Substitutions in a nanobody against a YlxP-like protein

Target, YlxP-like protein: MFIGIARFTLFLNDQPHSLKEKRSIVTKVREALKNRMQVSAAEVGLQDAWQRAAIGVACVSSDKKVAEKMLDEARRLVESFPQVEITEEERDVDAW

Starting nanobody, numbered sequentially along the chain: EVQLVESGGGLVQAGGSLRLSCVASGITLGGHANAWYRQPPGNERDWVATITEVSTFYADSVKGRFTVSRDNAKNTLYLQMNSLEPEDTATYYCWDSKARIWGQGTLVTVSS

Modelled complex:
């Protein structure tokens, strides 16, 4: 089986003026990934930055290409949120 | 020039249907994500639906009532809205993730 993981580093375009505003935007993205995709999703870094966040996702599949497609679709879903821009992606899909 | 133009909004009674269109020019839709958002009066823009190459995604409040689609030949994004409720009253905007642009919006008013 294959395990796909990705970390999306996000820049928050709306320039939130508080951690509360940032948390609301990040929560919407994380919940969309969790509830609409078959992936595990969590905020994994940059919690102290007002305009940046890091979200991690993980998935499993019997097929490497399917796992890669799931990570691609997760990226596309994140991109559909105008309040964030992906500035960096780290990804790995390994046999396990 | 790159732009998105929404149309199809209007006044409709609760339980009714509308089909919104978003015509793109200067860019080609598809291959990436497009989304519909809506802004109720006095509120923030809320996510409604997203379409990618292989999937569609919906907010819980519209799931089962709204359908997002794309027509590549017409370079147009659609939102079919059925069983409309007064809470669906908002200005609806389309979003293109590649160009990172909004349309101007189209107003939908649902009366009870």
């Amino acid at each position: 089986m294959f395990i796909g993981i990705a970390r999306f580093t996000l820049f928050l375009n709306d320039q939130p003026h508080s951690l509360k505003e940032k948390r609301s935007i990040v929560t919407k993205v994380r919940e969309a990934l969790k509830n609409r995709m078959q992936v595990s999703a969590a905020e994994v870094g940059l919690q102290d930055a007002w305009q940046r966040a890091a979200i991690g996702v993980a998935c499993v599949s019997s097929d490497k290409k399917v796992a890669e497609k799931m990570l691609d679709e997760a990226r596309r879903l994140v991109e559909s949120f105008p309040q964030v821009e992906i500035t960096e992606e780290e990804r790995d899909v390994d046999a396990w | 020039e790159v732009q998105l133009v929404e149309s199809g909004g209007g006044l409709v009674q609760a339980g009714g249907s509308l089909r919104l269109s978003c015509v793109a020019s200067g860019i080609t839709l598809g291959g990436h994500a497009n989304a519909w958002y809506r802004q109720p009066p006095g509120n923030e823009r809320d996510w409604v639906a997203t379409i990618t190459e292989v999937s569609t995604f919906y907010a819980d409040s519209v799931k089962g009532r709204f359908t997002v689609s794309r027509d590549n030949a017409k370079n147009t994004l659609y939102l079919q809205m059925n069983s409309l409720e007064p809470e669906d009253t908002a200005t609806y905007y389309c979003w293109d993730s590649k160009a990172r642009i909004w349309g101007q919006g189209t107003l939908v008013t649902v009366s009870s």

All structures and outcomes here were computed, and none was checked by experiment.

1. The first mutant carried T50K in CDR2, where Thr50 had packed against the target's Ser80 and hydrogen-bonded to it. Predicted affinity was lower than for the starting design. The mutant could not be placed reliably on the target. A long, charged lysine was probably a poor replacement for a short hydroxyl side chain at such close range.

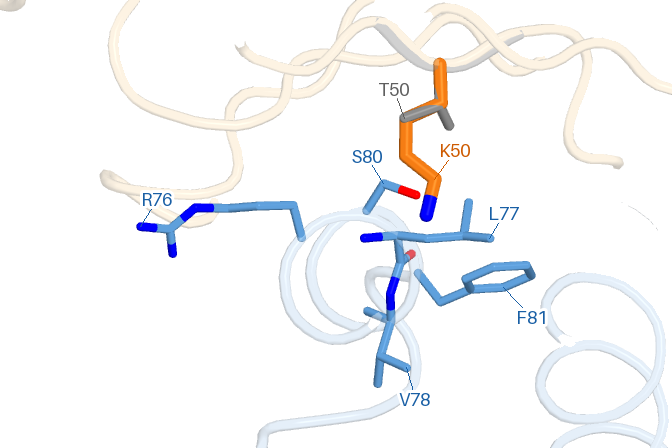
T50K overlaid on the earlier pose near target Arg76, Ser80 and Phe81, with the old side chain gray, the new one orange and target residues blue. Each close-up shows one of several predicted models, with close polar atoms joined by dashes; the text goes by what most predictions agree on, which may be fewer bonds.

2. A33W in CDR1 was paired with R100N in CDR3. Ala33 had rested on the target's Arg76, while Arg100 had hydrogen-bonded to the backbone of target Pro82 and Val84 and lain against Glu85. The pair was far inferior to the start by the score, and its binding mode was uncertain. Tryptophan may have crowded the target helix, or asparagine may have been too short to reach the target backbone; the effects could not be separated.

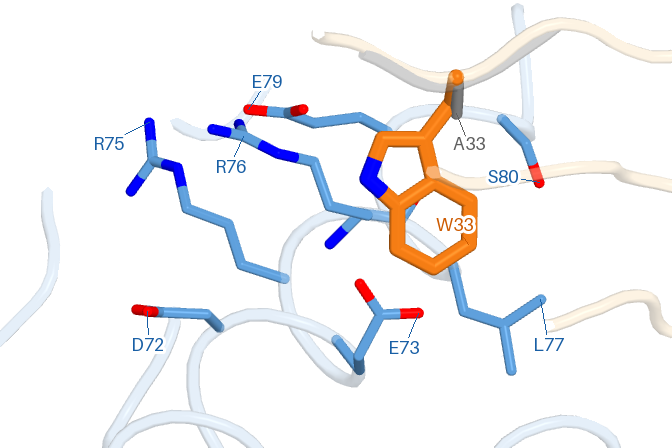
A33W overlaid on the earlier pose beside target Arg76, Glu79 and Ser80.

3. T52I replaced a CDR2 threonine that had hydrogen-bonded to the target's Glu73 and packed against Glu73 and Arg76. Predicted affinity was essentially unchanged, and the starting design was retained. Ile52 lay against target Arg76 and Leu77, but its position lost the bond to Glu73. The binder's Thr50 also lost its contacts with target Ser80, and Val54 its packing on Glu73. New nonpolar contact may have offset these losses.

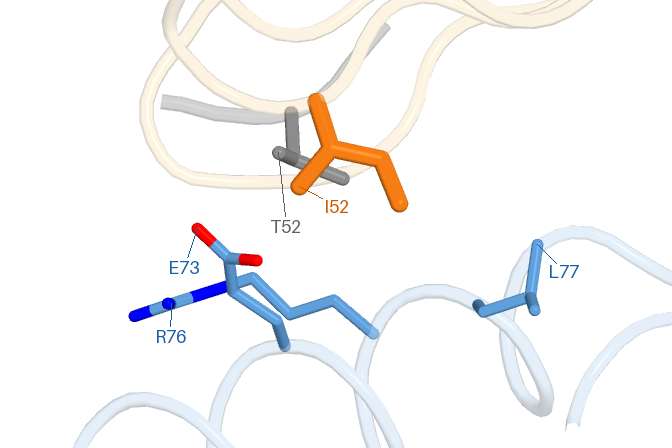
T52I with target Glu73, Arg76 and Leu77.

4. T52Y put an aromatic ring in place of the same threonine, next to target Glu73 and Arg76. By the score, this mutant was inferior to the start. No dependable arrangement of the complex emerged, so the cause could only be inferred: a site that had accepted isoleucine probably lacked room for tyrosine.

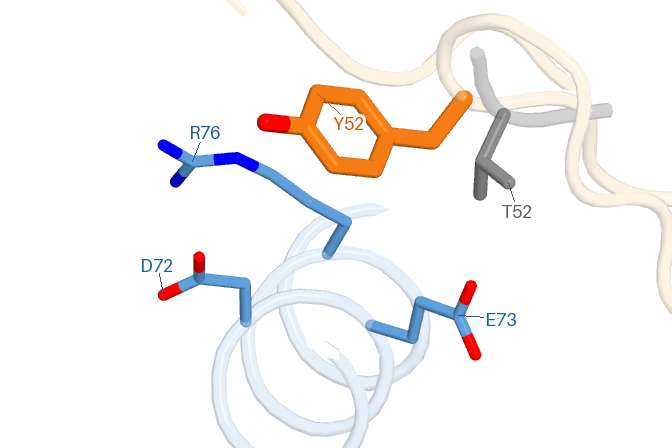
T52Y with target Asp72, Glu73 and Arg76.

5. The substitution S55R removed a CDR2 serine that had hydrogen-bonded to the target's Glu73. It lowered predicted affinity and left the nanobody's position on the target unresolved. Although arginine can pair with glutamate, it may have been too long for this spacing, or been repelled by the target's nearby Arg36.

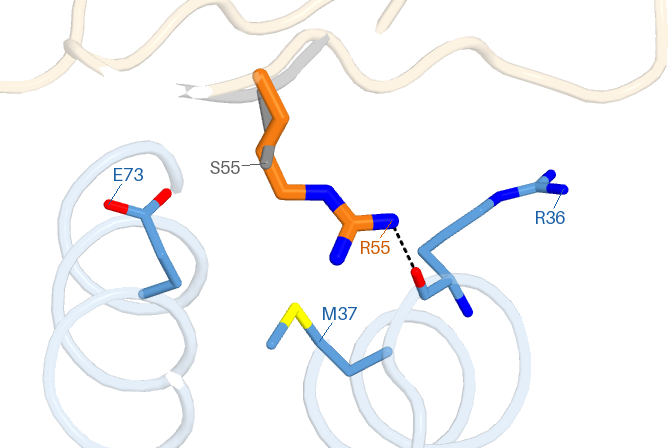
S55R with target Arg36, Met37 and Glu73.

6. A33L enlarged the CDR1 alanine that had sat against target Arg76. Predicted affinity was much lower than for the start, and no trustworthy complex was obtained. This single substitution suggested that position 33 lay too close to the helix for a large side chain, which also fitted the result for the mutant containing Trp33.

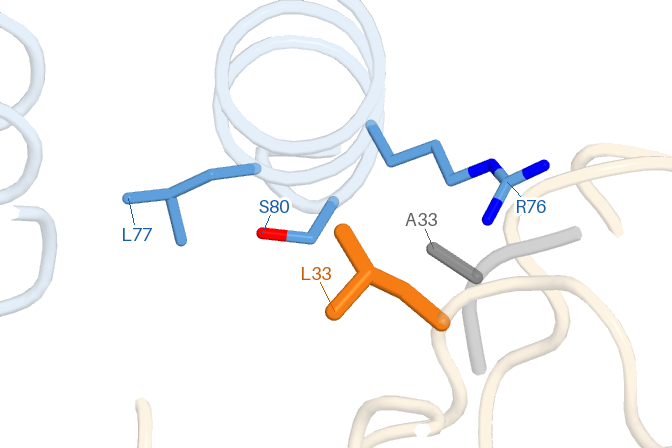
A33L with target Arg76, Leu77 and Ser80.

7. This mutant combined T52M with S97D in CDR3. Thr52 had contacted target Glu73 and Arg76, and Ser97 had packed against target Glu79. The combination was greatly inferior by the score, with no well-defined placement. Aspartate would have brought a negative charge up to Glu79, and methionine may have been too long for position 52, but neither was tested alone.

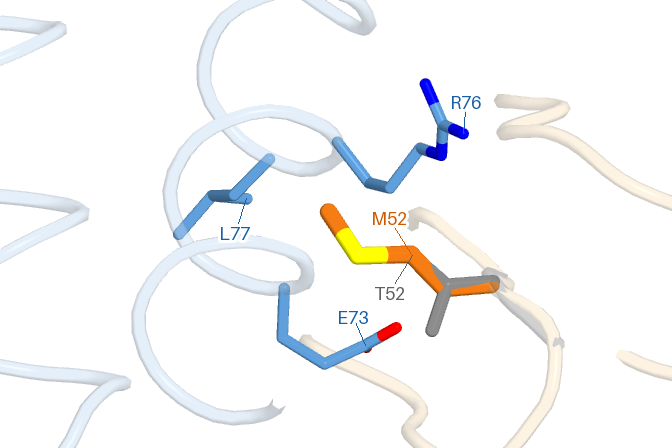
T52M overlaid on the earlier pose near target Glu73, Arg76 and Leu77.

8. T52K was made together with W95Q in CDR3. The threonine had bonded to target Glu73 and touched Arg76, and the tryptophan had covered target Ser80 and Pro82. Predicted affinity fell far below that of the start, and the docking was unreliable. Glutamine gave up a broad ring surface, while lysine put a positive charge near Arg76 as well as Glu73. Either could have been responsible.

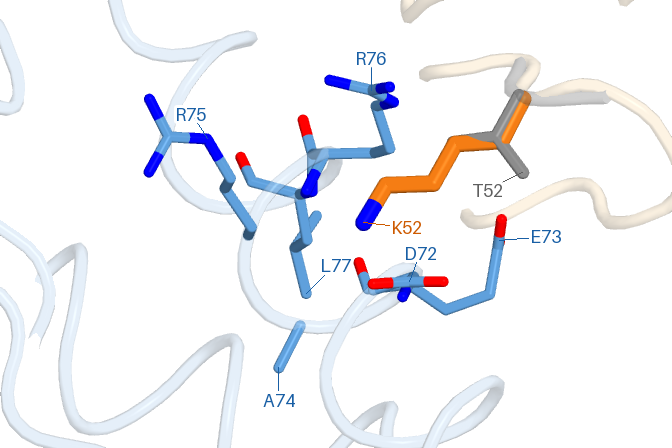
T52K overlaid on the earlier pose beside target Glu73, Arg76 and Leu77.

9. S55H and R100Y replaced two hydrogen-bonding residues. Ser55 had bonded to target Glu73, and Arg100 to the backbone of target Pro82 and Val84 while packing on Glu85. The mutant proved far inferior by the score and had no convincing position on the target. Tyrosine probably could not reproduce arginine's multiple hydrogen bonds to the backbone, though the histidine may have contributed too.

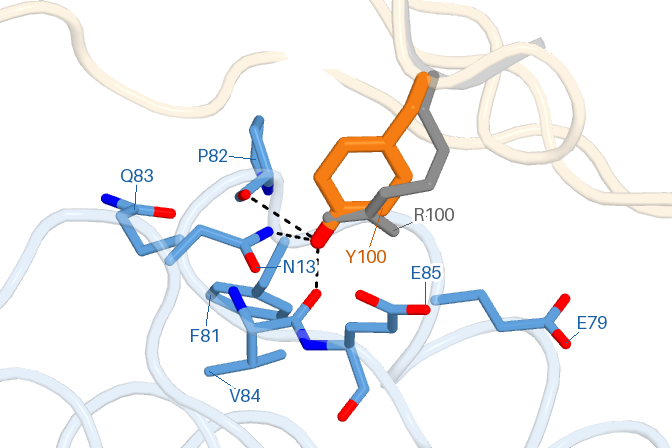
R100Y with target Pro82, Val84 and Glu85.

10. T52S removed one methyl group from the threonine that had bonded to target Glu73 and packed against Glu73 and Arg76. Predicted affinity was higher, and this mutant became the best design so far. Ser52 kept only the packing on Arg76, but the binder's neighboring Glu53 gained a salt bridge to that arginine. The binder's Ser55 exchanged its hydrogen bond to Glu73 for simple packing. The smaller side chain probably let CDR2 settle into a position that favored the new charge pair.

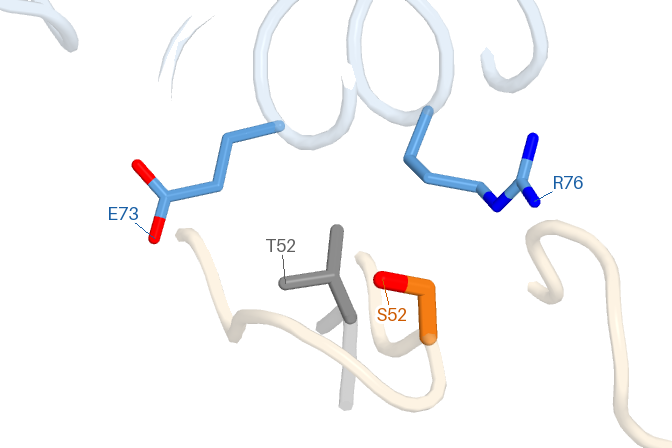
T52S with target Glu73 and Arg76.

11. V54H was introduced into the Ser52 design, in which CDR2 Val54 had packed against target Asp72 and Glu73. The result was inferior by the score, so valine stayed. His54 only grazed target Lys69 and Glu73. The binder's Ser55 recovered its hydrogen bond to Glu73, but the salt bridge from Glu53 to target Arg76 disappeared. As in the previous mutant, the salt bridge appeared to matter more than the serine's bond.

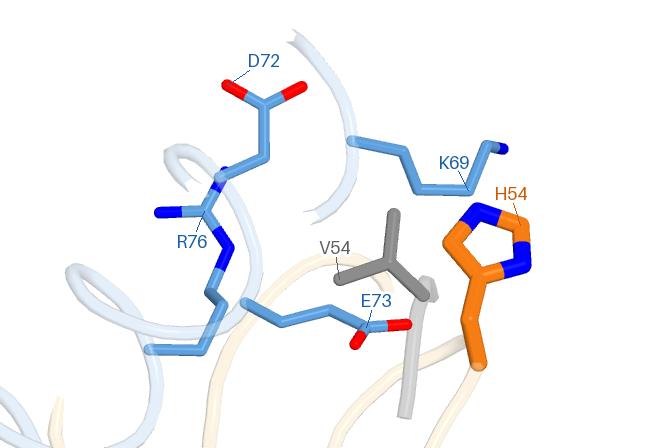
V54H with target Lys69, Asp72, Glu73 and Arg76.

12. G31D added a side chain to a CDR1 glycine whose backbone had hydrogen-bonded to target Arg76. This mutant was superior by the score to the best design so far and replaced it. Asp31 kept the backbone bond, and the binder's Glu53 now packed against Arg76 as well. The aspartate side chain made no contact of its own, so the benefit may have been indirect, perhaps a steadier loop once the flexible glycine was gone.

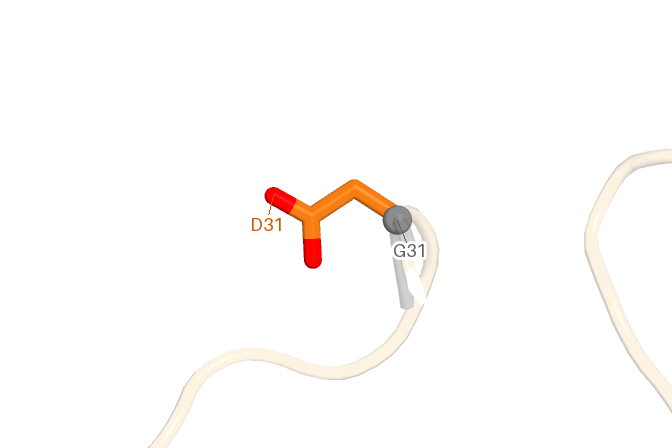
G31D, with no target residue close enough to be drawn.

13. S97L was tried on the design carrying Asp31 and Ser52, where Ser97 had both packed against and hydrogen-bonded to target Glu79. Predicted affinity dropped sharply, and the substitution was discarded. The complex could not be modelled with any certainty. Leucine has no polar group, so it probably left a hydrocarbon surface against the glutamate with nothing to replace the hydrogen bond.

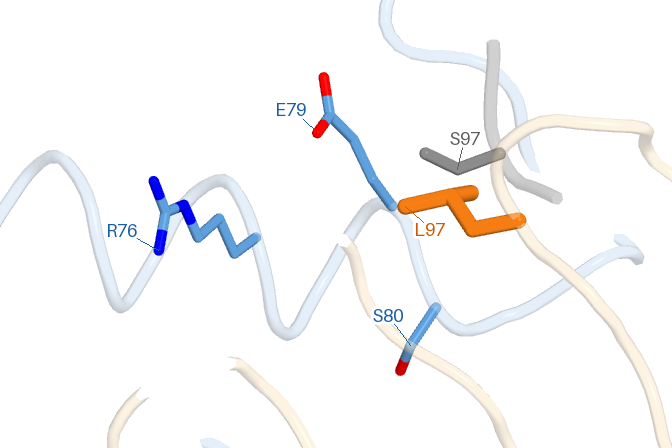
S97L with target Arg76, Glu79 and Ser80.

14. W95F shrank the CDR3 ring that had spanned target Ser80 and Pro82. Relative to the best design so far, predicted affinity was lower. Phe95 still touched Pro82 but no longer reached Ser80, and the backbone of the binder's Ala33 lost a hydrogen bond to target Glu79. The binder's Phe57 gained contact with target Glu73, evidently without making up the difference. Tryptophan's larger ring seemed to fill this space better.

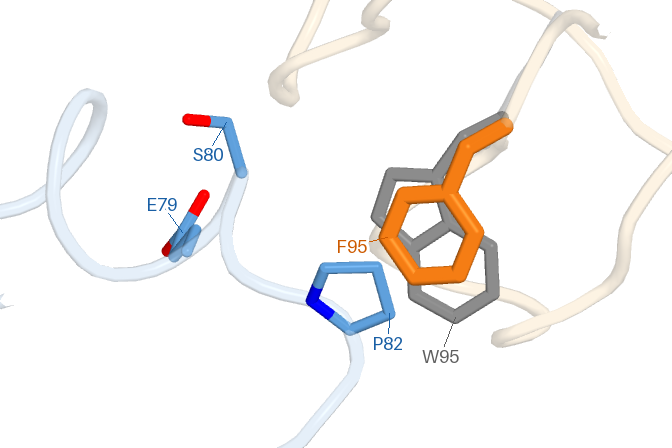
W95F with target Glu79, Ser80 and Pro82.

15. F57N replaced a CDR2 phenylalanine that had lain against target Arg36, Met37 and Leu77. The mutant was inferior by the score and was not kept. Asn57 touched only Leu77. A small polar amide was probably unable to cover the greasy patch formed by methionine, leucine and the aliphatic part of arginine.

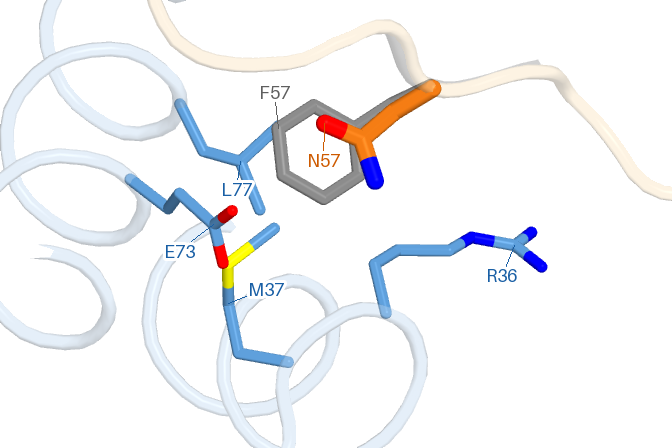
F57N with target Arg36, Met37, Glu73 and Leu77.

16. A35V in CDR1 was combined with S97Y in CDR3. Ala35 had only brushed target Ser80, and Ser97 had packed against and bonded to target Glu79. Predicted affinity rose, making this the best design so far. Val35 packed against Ser80, while Tyr97 lay along Glu79 and hydrogen-bonded to the backbone of target Ile86. The binder's His32 gained a hydrogen bond and packing with Glu79, and Ala33 shifted its packing from Arg76 to Glu79. Glu53 lost its packing on Arg76 but kept the salt bridge. Valine plausibly filled a small gap, and tyrosine, unlike leucine, offered a hydroxyl that could reach the target strand. Neither substitution could be credited alone.

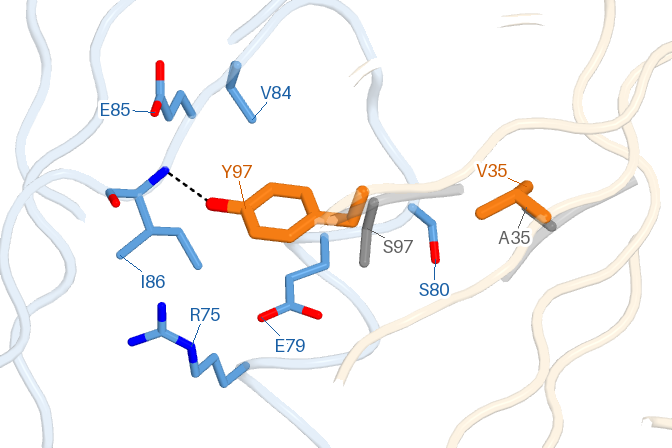
S97Y and A35V with target Glu79, Ser80 and Ile86.

17. D31S removed the charge from the CDR1 aspartate whose backbone had bonded to target Arg76. Predicted affinity stayed about level with the best design so far, and Asp31 was retained. Ser31 made the same backbone bond. The earlier gain at this position therefore probably owed more to replacing glycine than to adding a negative charge.

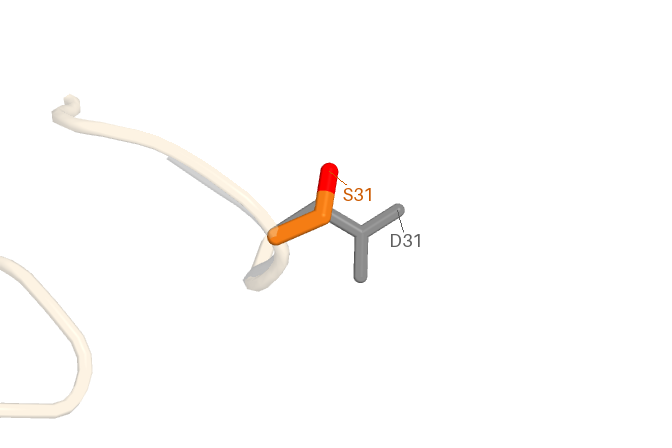
D31S, with no target residue near enough to be shown.

The best design overall was mutant 16, carrying G31D, A35V, T52S and S97Y. Its modelled interface was well defined, and its predicted affinity was much higher than that of the start.

Final nanobody: EVQLVESGGGLVQAGGSLRLSCVASGITLGDHANVWYRQPPGNERDWVATISEVSTFYADSVKGRFTVSRDNAKNTLYLQMNSLEPEDTATYYCWDYKARIWGQGTLVTVSS

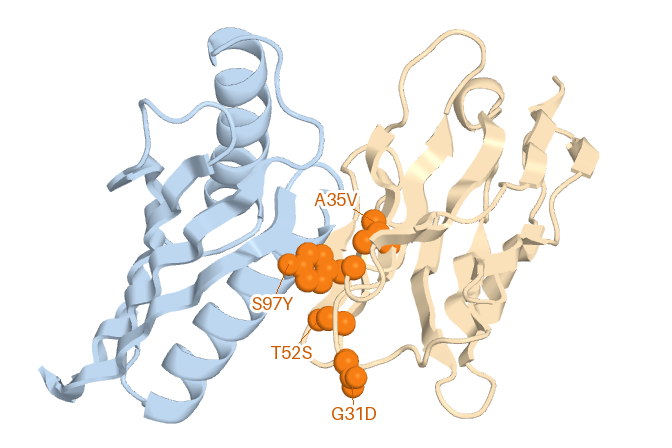
The final complex, with the target pale blue, the binder pale orange and the side chains that differ from the start as orange spheres.

The predictions favored a binder that fitted closely along the target helix from Asp72 to Ser80. Target Arg76 took a backbone hydrogen bond from binder position 31, where aspartate or serine served, and a salt bridge from Glu53, which appeared with a small serine at 52 and was lost when histidine replaced Val54. Target Glu79 was met by the binder's His32, a small Ala33 and Tyr97, and target Ser80 by the compact Thr50 and Val35. The benefit of Val35 and Tyr97 was seen only as a pair.

On either side of the helix, the predictions favored large side chains. The binder's Phe57 covered target Arg36, Met37 and Leu77, with Asp60 forming a salt bridge to Arg36. Its Tyr37, Trp95 and Trp102 gathered around target Pro82, and Arg100 bonded to the target backbone there, although Arg100 was only ever replaced in double mutants. The changes to avoid, by these predictions, were added bulk at binder position 33, rings at 52 or 54, long positive side chains at 50 or 55, leucine at 97, and smaller replacements for Phe57 or Trp95.